User: A lysine on one of the target's helices meets the starting binder through both its backbone and its charged side chain. The target is a bacterial MOSC domain-containing protein, and the binder is a 93-residue minibinder.

Target: MIKAIFTAPKRRAPQQQHTEVTLHADRGIVGDRNYDRQQYPGQNITFVESEEIAAFNQRFGQSIPWHATRRNVITQGVRLNALEGQRFAIGDVLFEGVELCEPCKLLGDDLAGDGLSSAEVVKAFVSRGGLRARILNDGEIREGMSVARLPEQVSDR

Starting binder: MSEEFEEKIDEYKEEVKDFVNDIEVEDDDERVTLYLRLKASLYDDVSDEMLDLVMDRFADIFEDDDDYDGEVSAAFKKDEETNEPVLVIKAYR

In silico complex, binder last:
């Protein structure tokens, strides 16, 4: 289930929360900093599990908000890592999981603080940082929508 | 890879040689990826100092490249054949 949706108009700008966003196939979320970035697949939309953020906060005694991860879509009850290489749907919009959204140095630097180093943050989010996805068709997604895994297509033999 | 980029990669390899047995470089239209095969002494725990060094020095290679946003990501993987730990670092175009 989608719990929250965030965008930022440019890098390092404050995150903005939306109840609903418009998606364009292979281009991303309208109004987001990654819209129309086409240097590689999965560059335009990112997902993270709220459970992984909660686990981070509990383990390190932190209280970072969901938007501090700078991922677009916050989910609950979804195994995002299992969607790597898989097709899934949210409402009428189809997606393909491209690769795990691994932590970058910037995320580590942003969340570092007293008693928690940048490297510790990076290590904590390795394989727990969410999923990069490709948007397959135009449409809208909103808070409260379910995430439905689709059957993997079998190539003709 | 350009001759200039290969020279920077050679310098990077020298800077991190105490932590790795081998570095494989993958450069395509989308990103540059390094596969760092870690020395056995690092299999159980990657130090914060080592992680900071390998990521910072890789990011420095792109400081003059307007196409890179300066972001470097890290993943820990295992080689499927040898089961040896590999630190995968990526810079996105």
């Amino acid at each position: 289930m989608i719990k929250a949706i965030f965008t930022a108009p440019k890098r390092r700008a404050p995150q903005q929360q939306h109840t609903e966003v418009t998606l364009h196939a292979d281009r991303g979320i309208v109004g987001d900093r990654n819209y129309d970035r086409q240097q590689y697949p999965g560059q335009n939309i990112t997902f993270v599990e709220s459970e992984e953020i909660a686990a981070f906060n509990q383990r390190f005694g932190q209280s970072i908000p969901w938007h501090a991860t700078r991922r677009n879509v916050i989910t609950q009850g979804v195994r995002l890592n299992a969607l790597e290489g898989q097709r899934f749907a949210i409402g009428d919009v189809l997606f393909e999981g491209v690769e795990l959204c691994e932590p970058c140095k910037l995320l580590g630097d942003d969340l570092a603080g007293d008693g928690l180093s940048s490297a510790e943050v990076v290590k904590a989010f390795v394989s727990r940082g969410g999923l990069r996805a490709r948007i397959l068709n135009d449409g809208e997604i909103r808070e409260g929508m379910s995430v439905a895994r689709l059957p993997e297509q079998v190539s003709d033999r | 890879m350009s001759e200039e980029f290969e020279e920077k990669i050679d310098e990077y390899k020298e800077e991190v040689k105490d932590f790795v047995n081998d570095i494989e470089v993958e450069d395509d239209d989308e990103r540059v990826t390094l596969y760092l095969r870690l020395k056995a002494s690092l299999y159980d725990d990657v130090s914060d100092e080592m992680l900071d060094l390998v990521m910072d020095r890789f990011a420095d290679i792109f400081e003059d490249d307007d196409d890179y946003d300066g972001e470097v990501s890290a993943a820990f993987k295992k080689d499927e054949e040898t089961n040896e730990p590999v630190l995968v670092i990526k810079a996105y175009r």

How do they fit together?

Expert: Every structure and outcome here is computed, and none is measured in an assay. The binder's third strand pairs with the target backbone at Pro103 and that lysine, Lys105. Its second helix lies against the target's Lys105, Ala119, Val122 and Lys123. Each variant mutates the binder and is compared with the baseline, the best design so far.

User: Does arginine 31 to leucine, with lysine 90 to glutamine, weaken or strengthen the binder's grip?

Expert: It weakens the predicted grip. Both original strand residues form salt bridges with the target's Glu99, which neutral replacements cannot do. The variant has no reliable pose, so lost charge pairing is only a likely explanation.

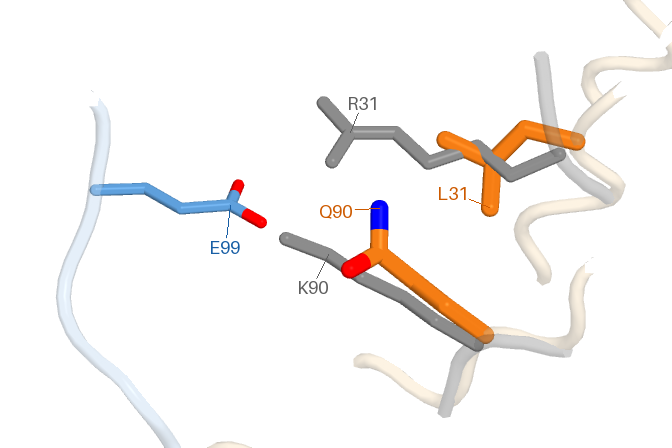
Arginine 31 to leucine and lysine 90 to glutamine, overlaid on the earlier pose near Glu99, with old side chains gray, new ones orange and target residues blue. Dashes in these pictures mark polar contacts in a single prediction; the discussion ignores those that don't recur across predictions.

User: Is the variant with aspartate 69 to tyrosine and glutamate 71 to phenylalanine worse at binding than the baseline?

Expert: Yes, it is predicted to be far worse. Loop residue Asp69 pairs with the target's Arg11 and Arg37, and strand residue Glu71 with Arg11. Aromatic rings remove those negative charges, which may be why the model cannot place the binder with confidence.

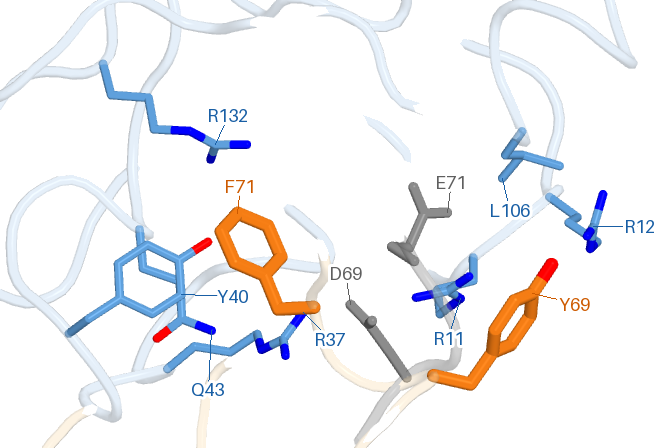
Aspartate 69 to tyrosine and glutamate 71 to phenylalanine, overlaid on the earlier pose near Arg11, Arg37 and Arg132.

User: Does alanine 75 to lysine tend to improve or spoil binding?

Expert: It tends to spoil predicted binding. Ala75, on the third strand, rests against the target's Glu102. Lysine offers a complementary charge, yet no dependable pose emerges, perhaps because the long side chain does not fit.

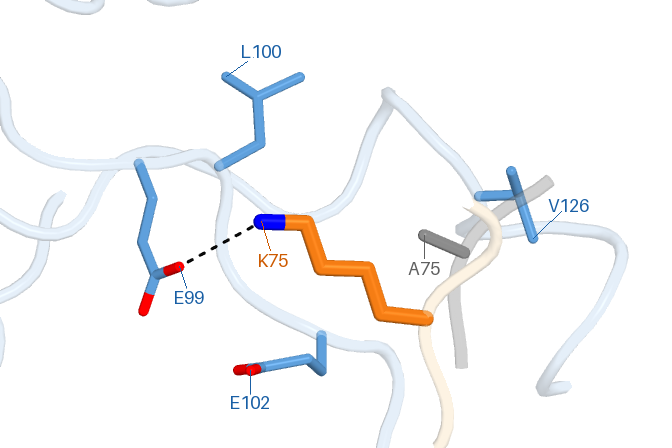
Alanine 75 to lysine, with the target's Glu99, Glu102 and Val126.

User: Explain what serine 73 to threonine, with alanine 74 to leucine, does to binding.

Expert: It enhances predicted binding, and this variant becomes the baseline. Thr73 keeps serine's contacts with the target's Glu102 and Cys104 and adds Pro103. Leu74 retains the backbone hydrogen bond to Pro103 and reaches the target's Val122 and Val126. The extra nonpolar packing plausibly outweighs losing binder Asp45's salt bridge to Lys123 and Leu51's contact with Val122.

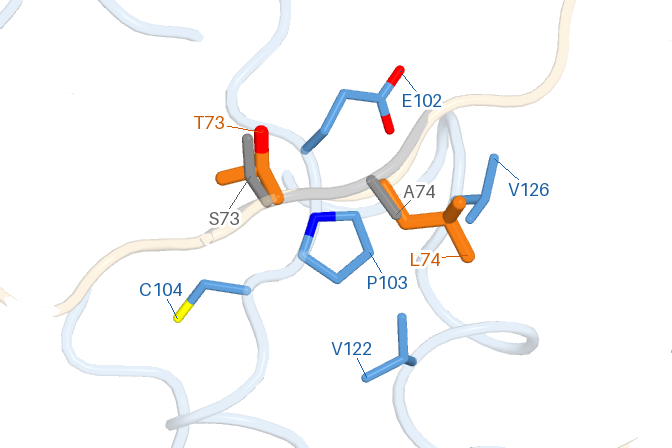
Serine 73 to threonine and alanine 74 to leucine, with the target's Pro103, Val122 and Val126.

User: Does aspartate 45 to valine, with lysine 90 to glutamate, loosen or tighten the grip?

Expert: It loosens the modelled grip greatly. Loop residue Asp45 now only grazes the target's Lys123, whereas Lys90 pairs with Glu99. Repulsion between Glu90 and Glu99 is a reasonable suspect, but the pose is uncertain and neither mutation is isolated.

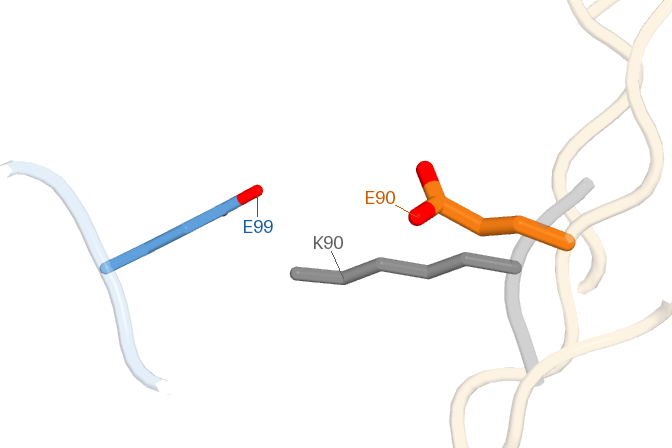
Lysine 90 to glutamate, with the target's Glu99.

User: Is the variant with methionine 55 to phenylalanine and aspartate 56 to serine worse than the baseline?

Expert: No, it is predicted to bind better, and both helix mutations carry forward. Like methionine, Phe55 lies against the target's Lys105 and Val122. Ser56 still touches Lys105 but gives up the salt bridge, while binder Ala59 gains contact with that lysine. A rigid ring may cover the valine and the lysine's hydrocarbon stem better, though either mutation could be responsible.

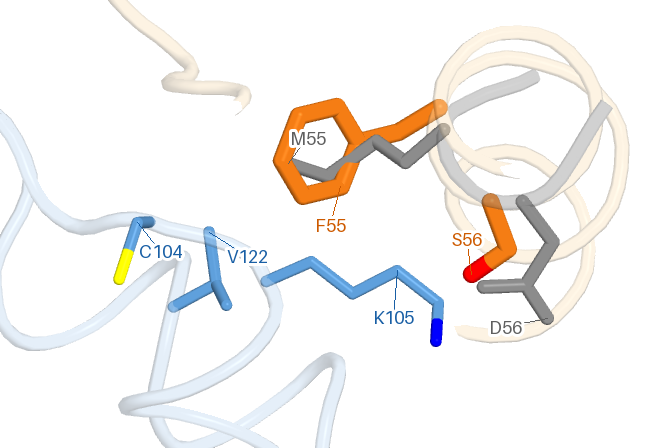
Methionine 55 to phenylalanine and aspartate 56 to serine, with the target's Lys105 and Val122.

User: Does aspartate 69 to glutamate, with leucine 74 to phenylalanine, improve or spoil binding?

Expert: It spoils predicted binding badly, leaving no trustworthy pose. Asp69 pairs with the target's Arg37, and Leu74 sits against Val122 and Val126. The mutations preserve charge and hydrophobicity respectively, so extra size at either position may be the problem.

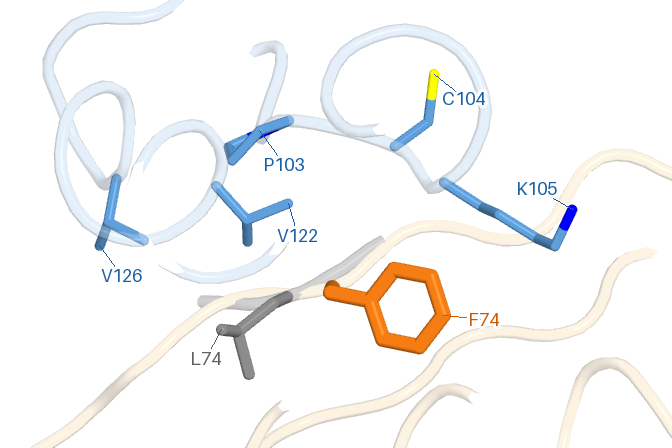
Leucine 74 to phenylalanine, with the target's Pro103, Val122 and Val126.

User: What does aspartate 69 to tryptophan do on its own?

Expert: It impairs predicted binding. Asp69 makes a backbone hydrogen bond with the target's Arg11 and a salt bridge with Arg37, while tryptophan merely brushes Arg11. This suggests that a small acid suits these arginines better than a bulky ring.

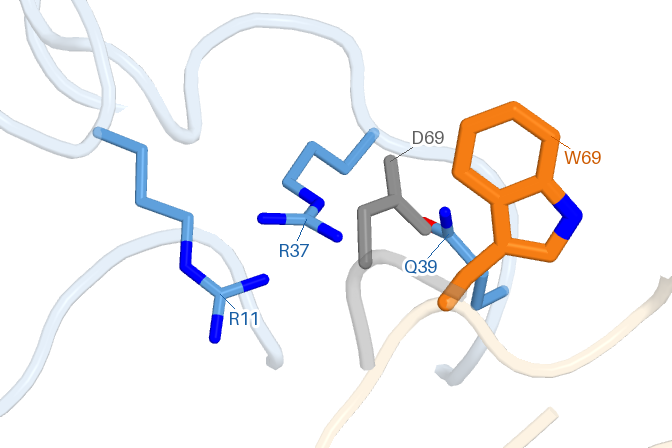
Aspartate 69 to tryptophan, with the target's Arg11 and Arg37.

User: Does tyrosine 43 to isoleucine weaken or strengthen the grip?

Expert: It strengthens the computed grip, giving a new baseline. Tyr43, in a loop, has no lasting target contact, but isoleucine settles against the target's Lys123, probably along its nonpolar stem. Binder Asp48 gains a hydrogen bond to Ser117 and Leu51 a contact with Ala119, although Phe76 leaves Val126.

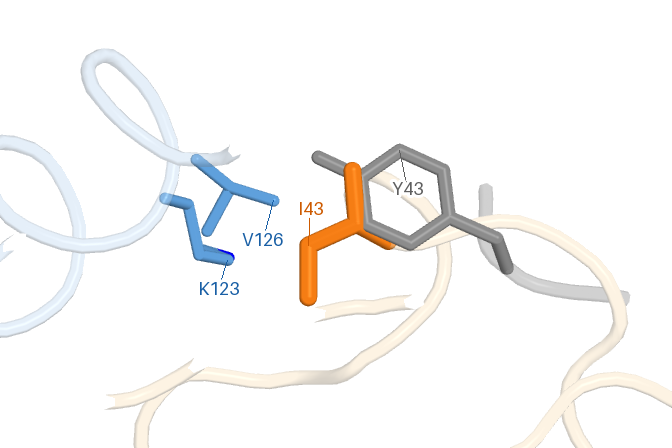
Tyrosine 43 to isoleucine, with the target's Lys123 and Val126.

User: Is the variant with glutamate 30 to lysine and glutamate 71 to aspartate worse than the baseline?

Expert: Yes, far worse in the prediction. Loop residue 30 keeps the target's Tyr40 and adds Gln39. Glu71 lies against the target's Cys104 and now pairs with Arg132, whereas Asp71 only skims Arg11 and Cys104. Binder Ser56 also loses Lys105. Aspartate may be too short to reach Arg132, though the charge reversal at 30 could contribute.

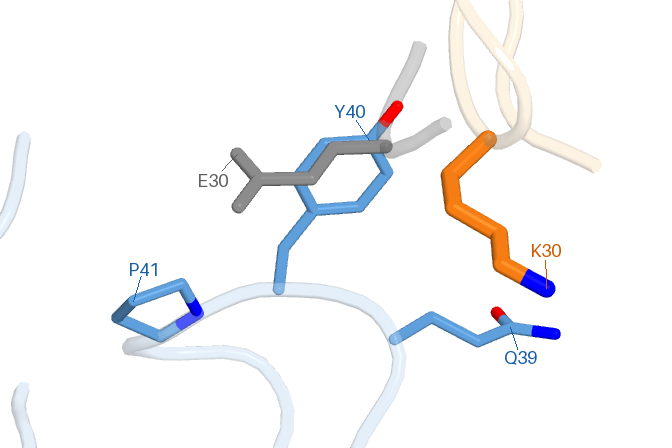
Glutamate 30 to lysine, with the target's Gln39 and Tyr40.

User: Does glutamate 30 to alanine, with valine 72 to isoleucine, tend to help or harm binding?

Expert: It harms predicted binding greatly. Ala30 still touches the target's Tyr40, and strand residue 72 keeps its backbone hydrogen bond with Lys105. The losses lie elsewhere: binder Ile43 leaves Lys123, Asp48 leaves Ser117 and Ser56 leaves Lys105. That hints at a shifted fit, which the mutated residues' own contacts do not explain.

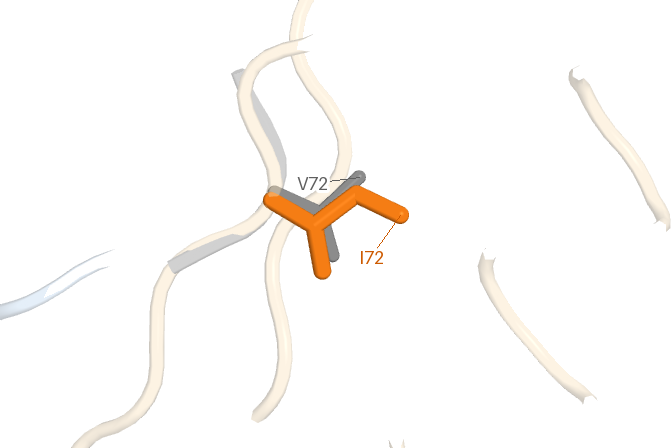
Valine 72 to isoleucine, with no target residue near enough to draw.

User: Explain what aspartate 52 to leucine does to binding.

Expert: It severely impairs predicted binding. Asp52, on the second helix, has no persistent target contact, and leucine hardly reaches the target's Ala119. The contacts do not account for so large a drop.

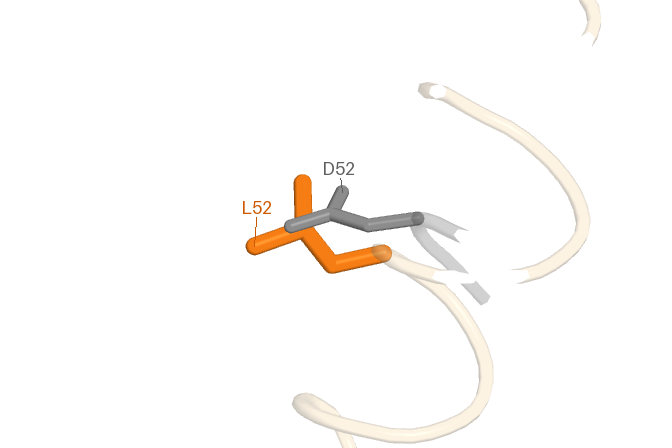
Aspartate 52 to leucine, with no target residue close enough to show.

User: Does glutamate 30 to alanine, with leucine 42 to serine, weaken or strengthen the grip?

Expert: It strengthens the predicted grip, and both mutations join the baseline. Ala30 keeps the target's Tyr40, loop residue 42 makes no regular contact in either form, and binder Ser56 slips off Lys105, so the gain is unexplained. Since Ala30 is tolerated here, Ile72 becomes the likelier cause of the earlier loss.

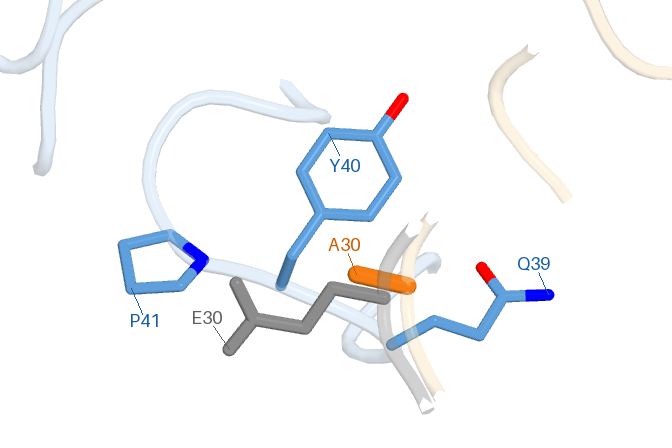
Glutamate 30 to alanine, with the target's Gln39, Tyr40 and Pro41.

User: Is the variant with isoleucine 43 to glutamine and serine 56 to tyrosine worse than the baseline?

Expert: Yes, its computed binding is worse. Ser56 scarcely meets the target's Lys105, while Tyr56 presses against it and hydrogen bonds with Ser118 and the Ala119 backbone. However, polar Gln43 loses isoleucine's hold on the target's Lys123 and Val126. That nonpolar packing may matter more than the added hydrogen bonds.

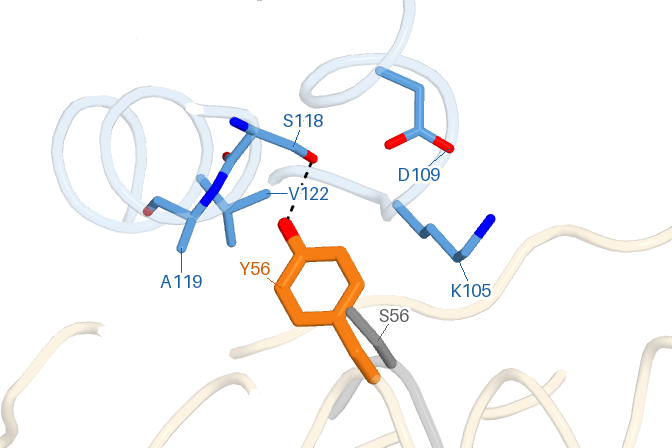
Serine 56 to tyrosine, with the target's Lys105, Ser118 and Ala119.

User: Does phenylalanine 55 to leucine, with glycine 70 to histidine, improve or spoil binding?

Expert: It spoils modelled binding by a wide margin. Leu55 loses the ring's contact with the target's Val122 and only grazes Lys105. Binder Ala59 and Glu63 also lose Lys105, and Ile43 loses Val126. Leucine may underfill the space. Loop residue 70 just brushes the target's Arg11 either way, but replacing a flexible glycine could also cost something.

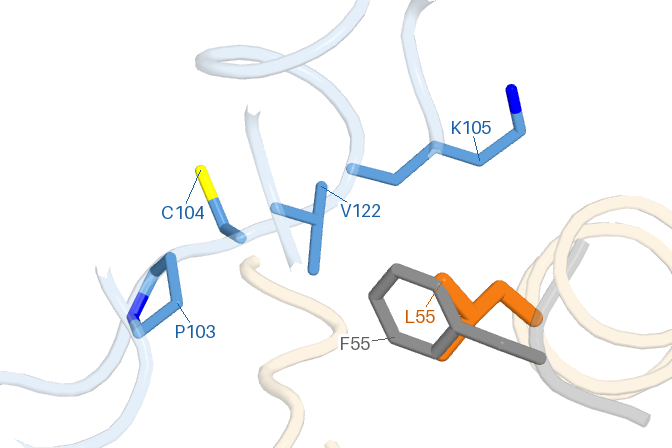
Phenylalanine 55 to leucine, with the target's Lys105 and Val122.

User: What do glutamate 63 to arginine and leucine 74 to isoleucine do to binding?

Expert: They sharply impair predicted binding. Arginine removes helix residue 63's salt bridge with the target's Lys105. Ile74 keeps the backbone bond to Pro103 but loses Val122 and Val126, perhaps because it branches closer to the backbone. Binder Asp48 also loses its bond to Ser117. Either mutation could drive the drop.

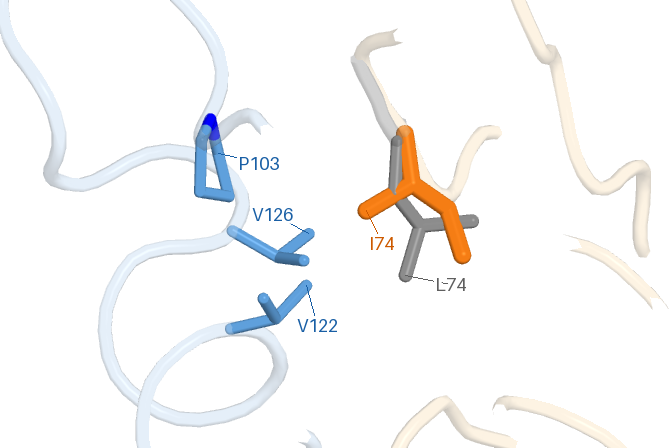
Leucine 74 to isoleucine, with the target's Pro103, Val122 and Val126.

User: Does aspartate 10 to glutamate, with isoleucine 23 to leucine, weaken or strengthen the grip?

Expert: Neither, as the predicted grip is essentially unchanged, so the baseline stays. These conservative mutations, in the first helix and first strand, have no consistent target contact before or after. Elsewhere, binder Ser56 meets Lys105, Tyr68 makes a backbone hydrogen bond with Arg11, and Glu63 nears the like-charged Asp109.

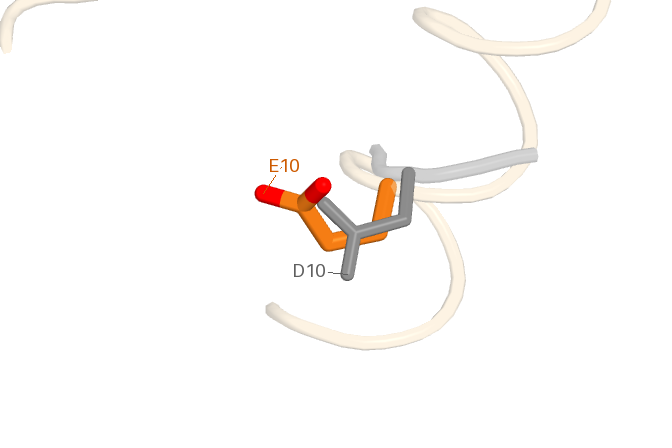
Aspartate 10 to glutamate, with no target residue within drawing range.

User: Is the variant with alanine 59 to glutamate and aspartate 60 to serine worse than the baseline?

Expert: Yes, it is predicted to be far worse. Ala59 sits against the target's Lys105, but glutamate hardly touches it despite the opposite charge, and Ser60 loses aspartate's faint contact there. Binder Glu63's salt bridge goes too, as do Ala30's contact with Tyr40 and Glu71's with Cys104. A larger residue at 59 may displace the helix, though it is not tested alone.

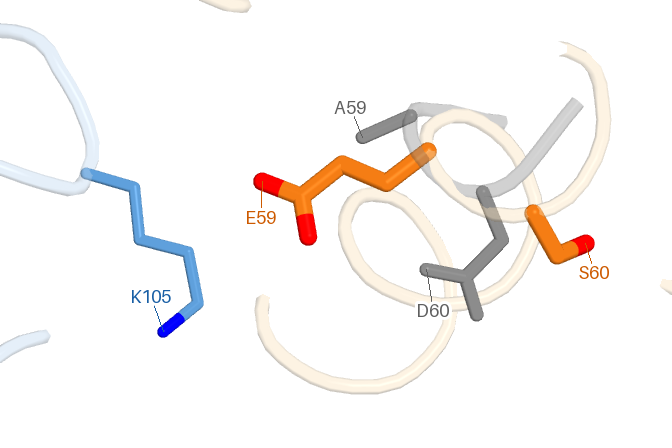
Alanine 59 to glutamate and aspartate 60 to serine near the target's Lys105, with the old binder overlaid on the new pose.

User: Which design is best overall?

Expert: The one carrying Ala30, Ser42, Ile43, Phe55, Ser56, Thr73 and Leu74. It is predicted to bind far better than the start, with a confidently modelled interface.

Final binder: MSEEFEEKIDEYKEEVKDFVNDIEVEDDDARVTLYLRLKASSIDDVSDEMLDLVFSRFADIFEDDDDYDGEVTLAFKKDEETNEPVLVIKAYR

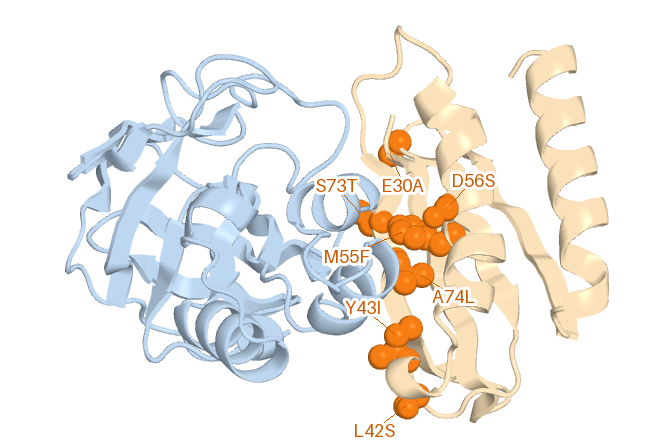
The final complex, with the target pale blue, the binder pale orange and side chains that differ from the start as orange spheres.

User: What does this target want from a binder?

Expert: The predictions favor a strand whose residues 72 and 74 pair with the target backbone at Lys105 and Pro103, with threonine alongside at 73. They favor nonpolar side chains against the target's Val122, Val126 and lysine stems: leucine at 74, phenylalanine at 55 and isoleucine at 43.

Around that core, they favor matched charges. Binder Arg31 and Lys90 meet the target's Glu99, while Asp48 meets Lys123, Glu63 meets Lys105, Asp69 meets Arg37 and Glu71 meets Arg132.

They disfavor tryptophan at 69, lysine at 75 and leucine at 52. Less certainly, because those mutations come in pairs, they argue against removing or reversing the matched charges, shortening 71, enlarging 59 or 72, and replacing leucine at 74 with isoleucine or phenylalanine.